Mutating a minibinder against a VapC family toxin

The target is a type II toxin-antitoxin system VapC family toxin from Terriglobia.

Target sequence: MLSGYLLDTHVVLTSVHQSVKLPSAIRAAIERGPNVISVISYWEVMIKSMKGKLDVGDPRIWWPETLLSLSATPLPILPSQVERLHNLPRIHADPFDRLLIAQAIAEKLTLLTWDSEILKYAPDRFSVVH

Starting binder sequence: STLERYEAIFNIFMDLYVQALNAGEIDDEKFYERGMKVFEKLIDKIVKKFGADKGLEMLEKERPKIKDEELYKAFKGEIKARRN

Backbone model:
């Protein structure tokens, strides 16, 4: 069974590129681990990089490099996780965030995020550190 | 486990880096150099925690994906250089 902290995409990017900006609770959680990073975040980074909205160099190197740098286990997208979207309230529209929440619920991971829209789903749905 | 995490990262690296090089989609020396730096860091951690023989074992499992003989020799050399 996978355990630990699921990092949202903003936490991943901040951790690698601007780690001094991490909230103290999130920094402590990342240092303690174990850390999990979703393929959903790789997908989001790929799309933003292709649109010129994010410069991580080639995302195909960025992905394994980031996993290594954060000592993180990669999390694939599974149908059982996608099913959880059916029961999520329609609080906001970001499909990446919604699927990350679904993954956290399905895999029983603690989500690391300080996104106010994501926090509206907690604490009734999943464990979160912000 | 720690071993399973490094195995997953190693496999992802090989799938993405070597596949891009095999497809000829990348003709950029910086891409090659950055990829080799990631490989070196990954192997540093694997060899330190599990030994060079484990690193060689992991490389040989991925051997069929590596079409470029010189790339394979470079990978193997990096692991062997860290023995002892």
């Amino acid at each position: 069974m996978l355990s630990g902290y699921l990092l949202d995409t903003h936490v991943v990017l901040t951790s690698v590129h601007q780690s001094v900006k991490l909230p103290s609770a999130i920094r402590a959680a990342i240092e303690r681990g174990p850390n999990v990073i979703s393929v959903i975040s790789y997908w989001e980074v790929m799309i933003k990089s292709m649109k010129g909205k994010l410069d991580v160099g080639d995302p195909r190197i960025w992905w394994p490099e980031t996993l290594l740098s954060l000592s993180a286990t990669p999390l694939p997208i599974l149908p059982s996780q996608v099913e959880r979207l059916h029961n999520l309230p329609r609080i906001h529209a970001d499909p990446f965030d919604r699927l990350l929440i679904a993954q956290a619920i399905a895999e029983k991971l603690t989500l690391l995020t300080w996104d106010s829209e994501i926090l509206k789903y907690a604490p009734d749905r999943f464990s979160v550190v912000h | 486990s720690t071993l399973e995490r490094y195995e997953a990262i190693f496999n992802i690296f090989m799938d993405l880096y070597v596949q891009a090089l095999n497809a000829g989609e990348i003709d950029d020396e910086k891409f090659y150099e950055r990829g080799m730096k990631v490989f070196e860091k990954l192997i540093d951690k694997i060899v330190k925690k599990f030994g060079a023989d484990k690193g060689l074992e992991m490389l040989e499992k991925e051997r069929p994906k590596i079409k470029d003989e010189e790339l394979y020799k470079a990978f193997k050399g990096e692991i062997k250089a860290r023995r002892n």

All structures and binding outcomes here are computer predictions, not measurements.

1. True or false: F13G weakens the starting design's predicted binding. Prediction: true, it becomes far weaker. Phe13, in the binder's first helix, rests against the target's Pro64, and with glycine there the binder cannot be placed reliably. Glycine removes the aromatic ring and tends to loosen helices, either of which could explain the loss. The starting sequence remains the working design.

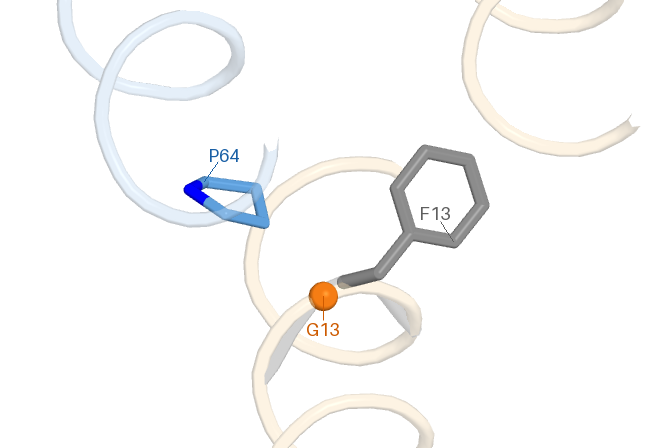
F13G laid onto the earlier pose beside target Pro64, with the old side chain in gray, the new in orange and the target in blue. Throughout, dashed lines are the polar contacts of just the one model drawn; a bond that most other predictions lack is treated as absent in the text.

2. Does I9R compromise modelled binding relative to the working design? Prediction: yes, severely. Ile9, in the first helix, sits against the target's Leu67 and Leu68. With arginine the binder docks differently, and Arg9 hydrogen-bonds to the backbone of target Glu31. The leucine patch probably cannot accommodate a long, charged side chain.

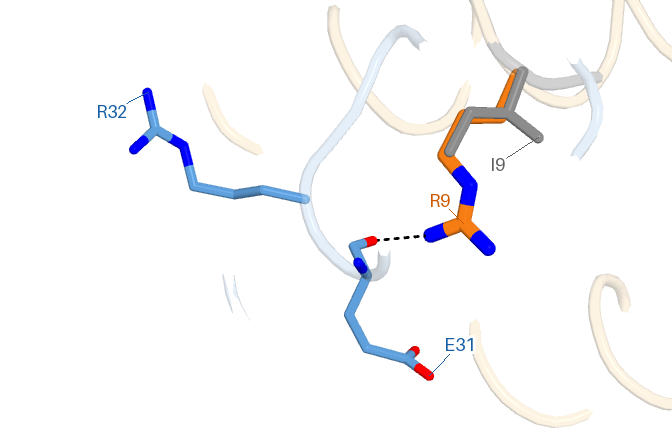
I9R near target Glu31 and Arg32, with the old binder laid onto the new pose.

3. Do Y17F, E25Q and L42I improve complementarity with the target? Prediction: no, binding is about the same, and the mutations are not kept. In the first helix, Phe17 gains a contact with target Ile61, while binder Arg34 loses its own. In the loop, Gln25 hydrogen-bonds to target Arg60 in place of Glu25's salt bridge. In the second helix, Ile42 meets target Leu68 as leucine did. These conservative changes may each be neutral, or may offset one another.

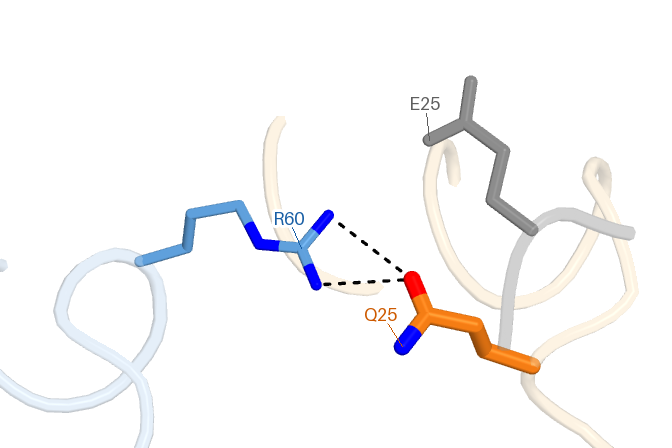
E25Q beside target Arg60, with the old binder laid onto the new pose.

4. True or false: Y6K lowers predicted affinity. Prediction: true, binding weakens. Tyr6, in the first helix, leans on the target's Leu68, whereas lysine finds no lasting partner. A broad ring likely covers that leucine better than a flexible, charged chain.

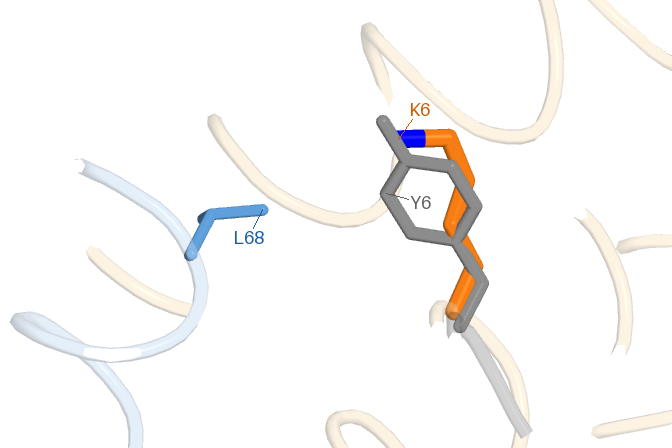
Y6K beside target Leu68.

5. Does L16Q compromise computed binding? Prediction: no, it roughly matches the working design, which stays unchanged. Leu16, in the first helix, touches the target's Tyr42 and Arg60. Glutamine keeps both contacts and adds hydrogen bonds to Tyr42 and the Arg60 backbone, while binder Tyr17 reaches target Ile61. The new bonds may only repay the cost of taking an amide out of water.

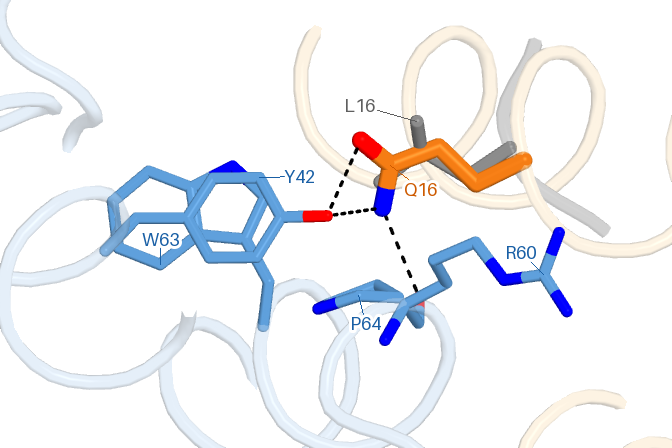
L16Q among target Tyr42, Arg60, Trp63 and Pro64.

6. Do Y6F, V38K and L42F improve the fit to the target? Prediction: no, binding is far worse. Binder Tyr6 and Leu42 normally touch target Leu68, and Val38, in the second helix, lies against target Glu65. The variant has no dependable docked position, even though lysine could in principle pair with that glutamate. Crowding by the larger residues at 38 and 42 is possible, but no single mutation can be blamed.

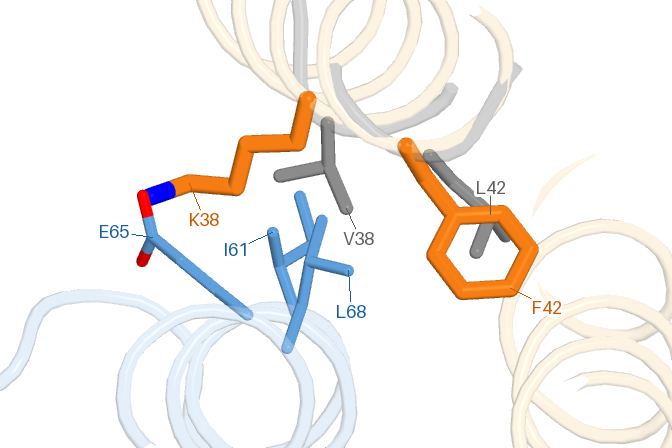
V38K and L42F laid onto the earlier pose, near target Ile61, Glu65 and Leu68.

7. True or false: I26L makes for a weaker predicted binder. Prediction: false, it becomes stronger, and this variant is now the working design. Neither isoleucine nor leucine at this loop position touches the target consistently, so direct contacts do not explain the gain. Moving the side chain's branch away from the backbone may help the loop settle.

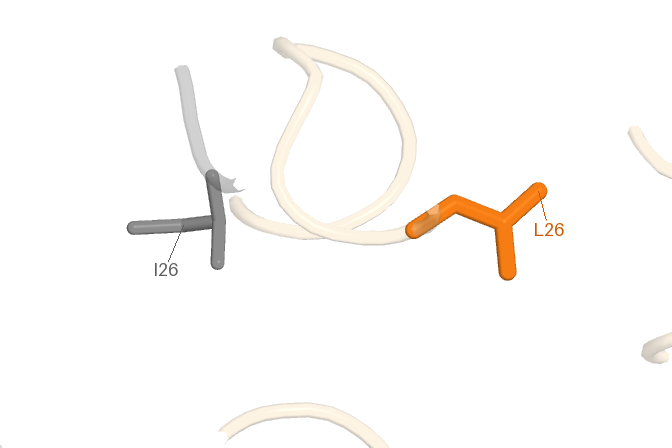
I26L with the old binder laid onto the new pose and no target residue close enough to draw.

8. Does I9G compromise predicted binding relative to the new working design? Prediction: yes, greatly. Glycine removes the side chain that meets target Leu67 and Leu68, and no trustworthy complex emerges. Together with step 2, this suggests that position 9 needs nonpolar bulk, though glycine may also destabilize the helix.

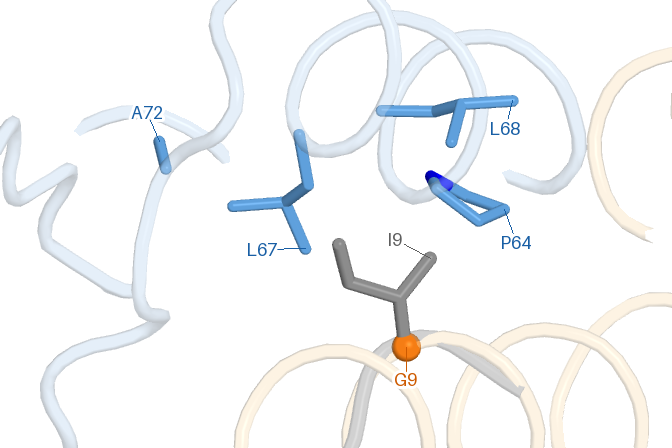
I9G laid onto the earlier pose, near target Pro64, Leu67, Leu68 and Ala72.

9. Do F13R, E25Y and R34Y improve complementarity at the interface? Prediction: no, binding worsens sharply, and the binder's placement becomes uncertain. In the working design, Phe13 covers target Pro64 and Glu25 pairs with target Arg60. Arg34, in the second helix, touches the target's Ile61, hydrogen-bonds to its Val56 backbone and forms a salt bridge with its Glu65. The mutations put a charge at a nonpolar contact and remove both charge pairs, and these effects cannot be separated.

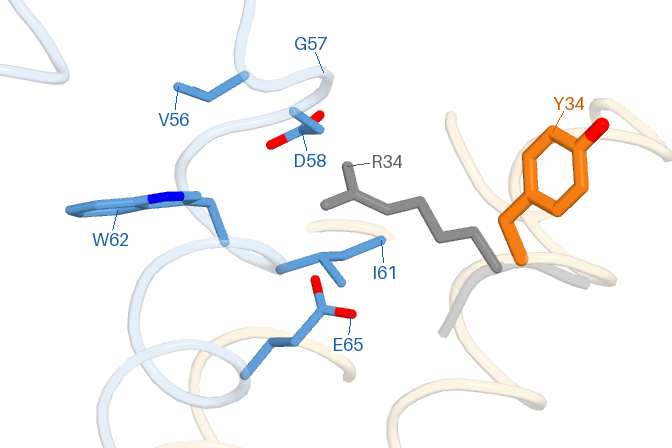
R34Y laid onto the earlier pose, near target Val56, Asp58, Ile61 and Glu65.

10. True or false: Y6S weakens modelled binding. Prediction: true, it weakens. Serine loses Tyr6's contact with target Leu68 and makes no steady replacement. Since both a short polar residue and the long lysine of step 4 fall behind, the ring's nonpolar surface is probably what matters.

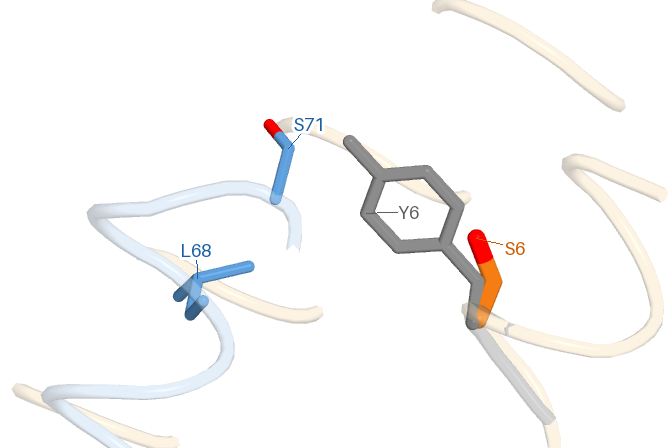
Y6S beside target Leu68 and Ser71.

11. Do the first-helix mutations R5Q, A8S and I12L compromise predicted binding? Prediction: yes, by a wide margin. Gln5 keeps Arg5's hydrogen bond to the target's Ser71 backbone but no longer lies along Ser71, Ala72 and Thr73. Ser8 loses alanine's contact with target Pro74, and Leu12 meets target Trp63 instead of Pro64 and Pro74. Binder Leu16 shifts from target Tyr42 and Arg60 to Pro64, and binder Tyr17 gains target Ile61. The combined changes seem to loosen the helix's hold around the target's strand.

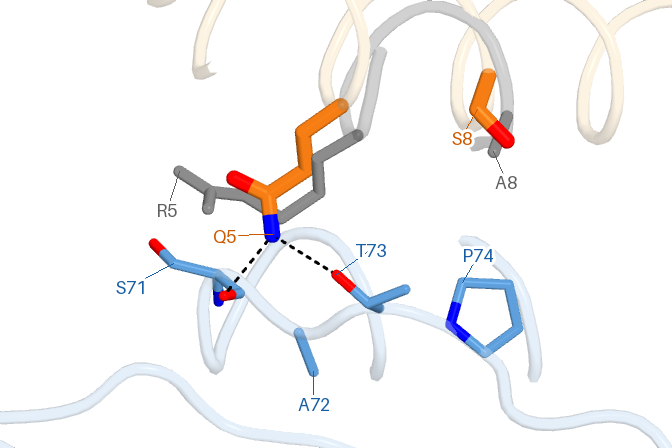
R5Q and A8S beside target Ser71, Ala72, Thr73 and Pro74.

12. Do I12L, F31M and V38I give a better fit? Prediction: no, binding is much worse. Leu12 keeps target Pro74 but trades Pro64 for Trp63. Met31, in the second helix, retains Phe31's contacts with target Asp58 and Ile61 and adds Gly57, while Ile38 still meets target Glu65. Binder Tyr17 gains target Ile61, but Arg5 loses its hydrogen bond to target Ser71, and Lys41 its salt bridge to target Glu65. Shared with step 11, I12L is a suspect, though neither step isolates it.

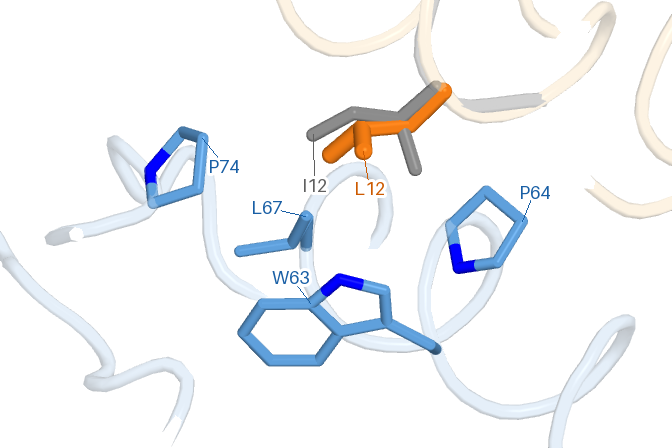
I12L among target Trp63, Pro64, Leu67 and Pro74.

13. True or false: K41H reduces predicted affinity. Prediction: true, affinity drops. Lys41, in the second helix, forms a salt bridge with target Glu65, whereas the shorter, mostly uncharged histidine rests on target Leu68. The lost charge pair may contribute, or the ring may fit awkwardly beside a leucine that other binder residues already surround.

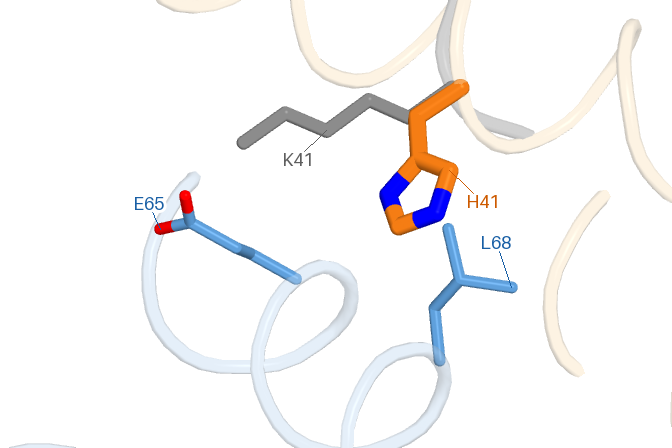
K41H beside target Glu65 and Leu68.

14. Does E25T compromise computed binding? Prediction: no, it is about level with the working design, and is not adopted. Threonine only grazes target Arg60, giving up the loop's salt bridge, and binder Lys41 also parts from target Glu65. Neither bridge appears essential, so the broken charge pair alone is unlikely to explain step 13.

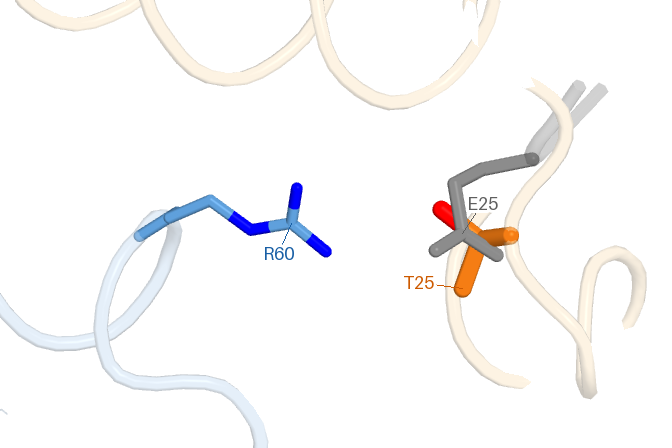
E25T beside target Arg60.

15. Do Y6P, I12F and F31Y improve complementarity? Prediction: no, binding falls steeply. Pro6 loses target Leu68, Phe12 keeps target Pro74 but exchanges Pro64 for Trp63, and Tyr31 preserves phenylalanine's contacts. Binder Leu3 gains a backbone hydrogen bond to target Thr73, but Arg5 loses its bond to target Ser71 and contact with Ala72, and binder Lys41 loses its salt bridge. Proline may distort the first helix, and the large ring at 12 may displace it.

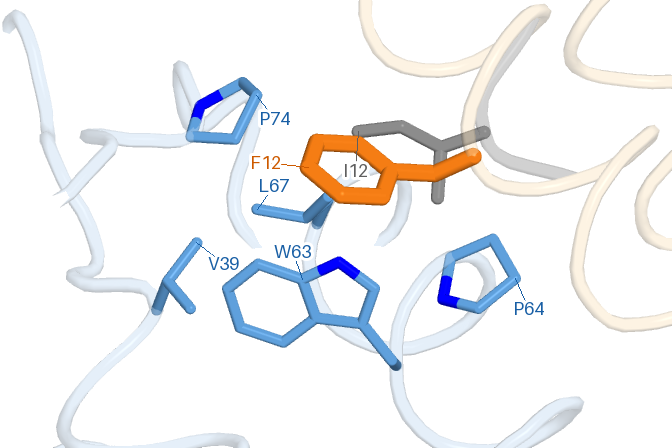
I12F among target Val39, Trp63, Pro64, Leu67 and Pro74.

16. True or false: I12R weakens predicted binding. Prediction: true, it becomes far weaker. Ile12 nestles against target Pro64 and Pro74, and arginine leaves the binder without a convincing docked arrangement. Its charge and length both seem ill suited to this nonpolar site.

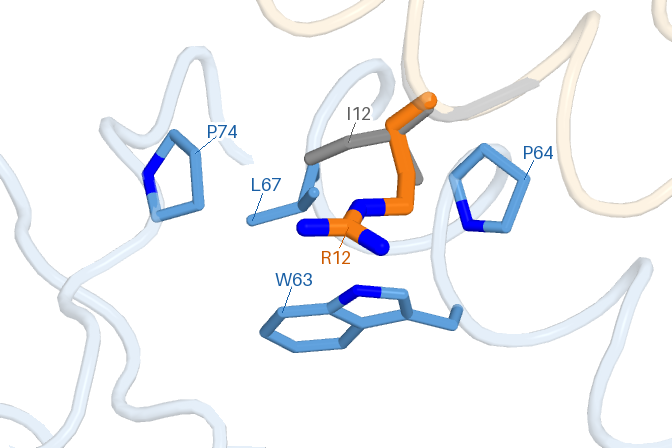
I12R laid onto the earlier pose, among target Trp63, Pro64, Leu67 and Pro74.

17. Do I12V, F31S and F39Y compromise modelled binding? Prediction: no, they improve it, and all three join the working design. Val12 keeps target Pro64, gives up Pro74 and gains Trp63 and Leu67. Ser31 leaves target Asp58 and only brushes Ile61, while position 39, in the second helix, has no regular target contact before or after. Binder Tyr17 now meets target Ile61 and binder Leu26 reaches target Asp58 and Arg60, although Lys41's bridge to target Glu65 is lost. Smaller side chains at 12 and 31 may let the binder settle closer, but the credit belongs to the set.

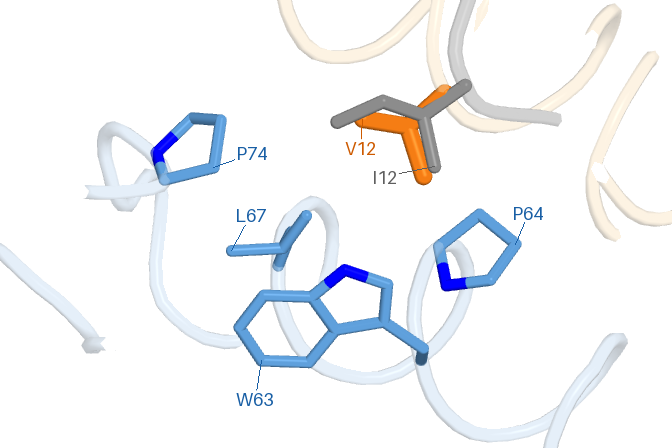
I12V among target Trp63, Pro64, Leu67 and Pro74.

The best design carries I12V, I26L, F31S and F39Y. It is predicted to bind far better than the start, with a confidently modelled interface.

Final binder sequence: STLERYEAIFNVFMDLYVQALNAGELDDEKSYERGMKVYEKLIDKIVKKFGADKGLEMLEKERPKIKDEELYKAFKGEIKARRN

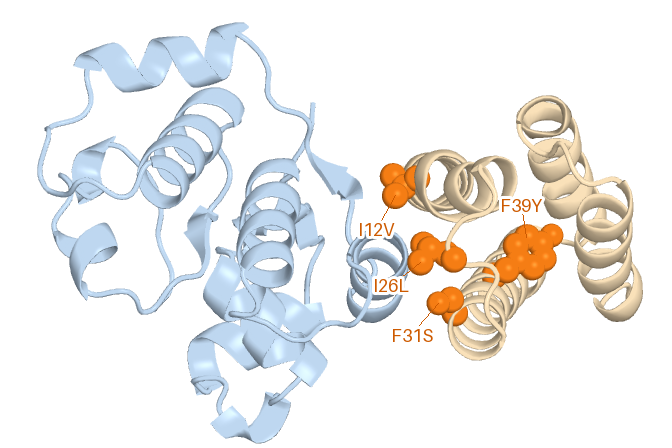
The whole final complex, with the target in pale blue, the binder in pale orange and the side chains that differ from the start as orange spheres.

What does this target want from a binder? The predictions favor a nonpolar helical face over the target's Trp63, Pro64, Leu67 and Leu68. On the binder, that means aromatic rings at 6 and 13, an aliphatic residue such as isoleucine at 9, and a compact, beta-branched valine or isoleucine at 12.

Around that core, the best design keeps Arg5 along target Ser71 to Thr73, a small Ala8 against target Pro74, Arg34 and Val38 at target Glu65, and Leu42 and Lys45 at target Leu68, though none of these is tested alone. The predictions also favor leucine at binder position 26, lysine over histidine at 41, and Ser31 and Tyr39 in company with Val12. Positions 16 and 25 tolerate the uncharged polar replacements tried, without predicted gain.

The predictions argue against glycine at binder positions 9 or 13, arginine at 9 or 12, and lysine or serine at 6. Leucine or phenylalanine at 12 and proline at 6 also look risky, although that evidence comes only from combined mutations.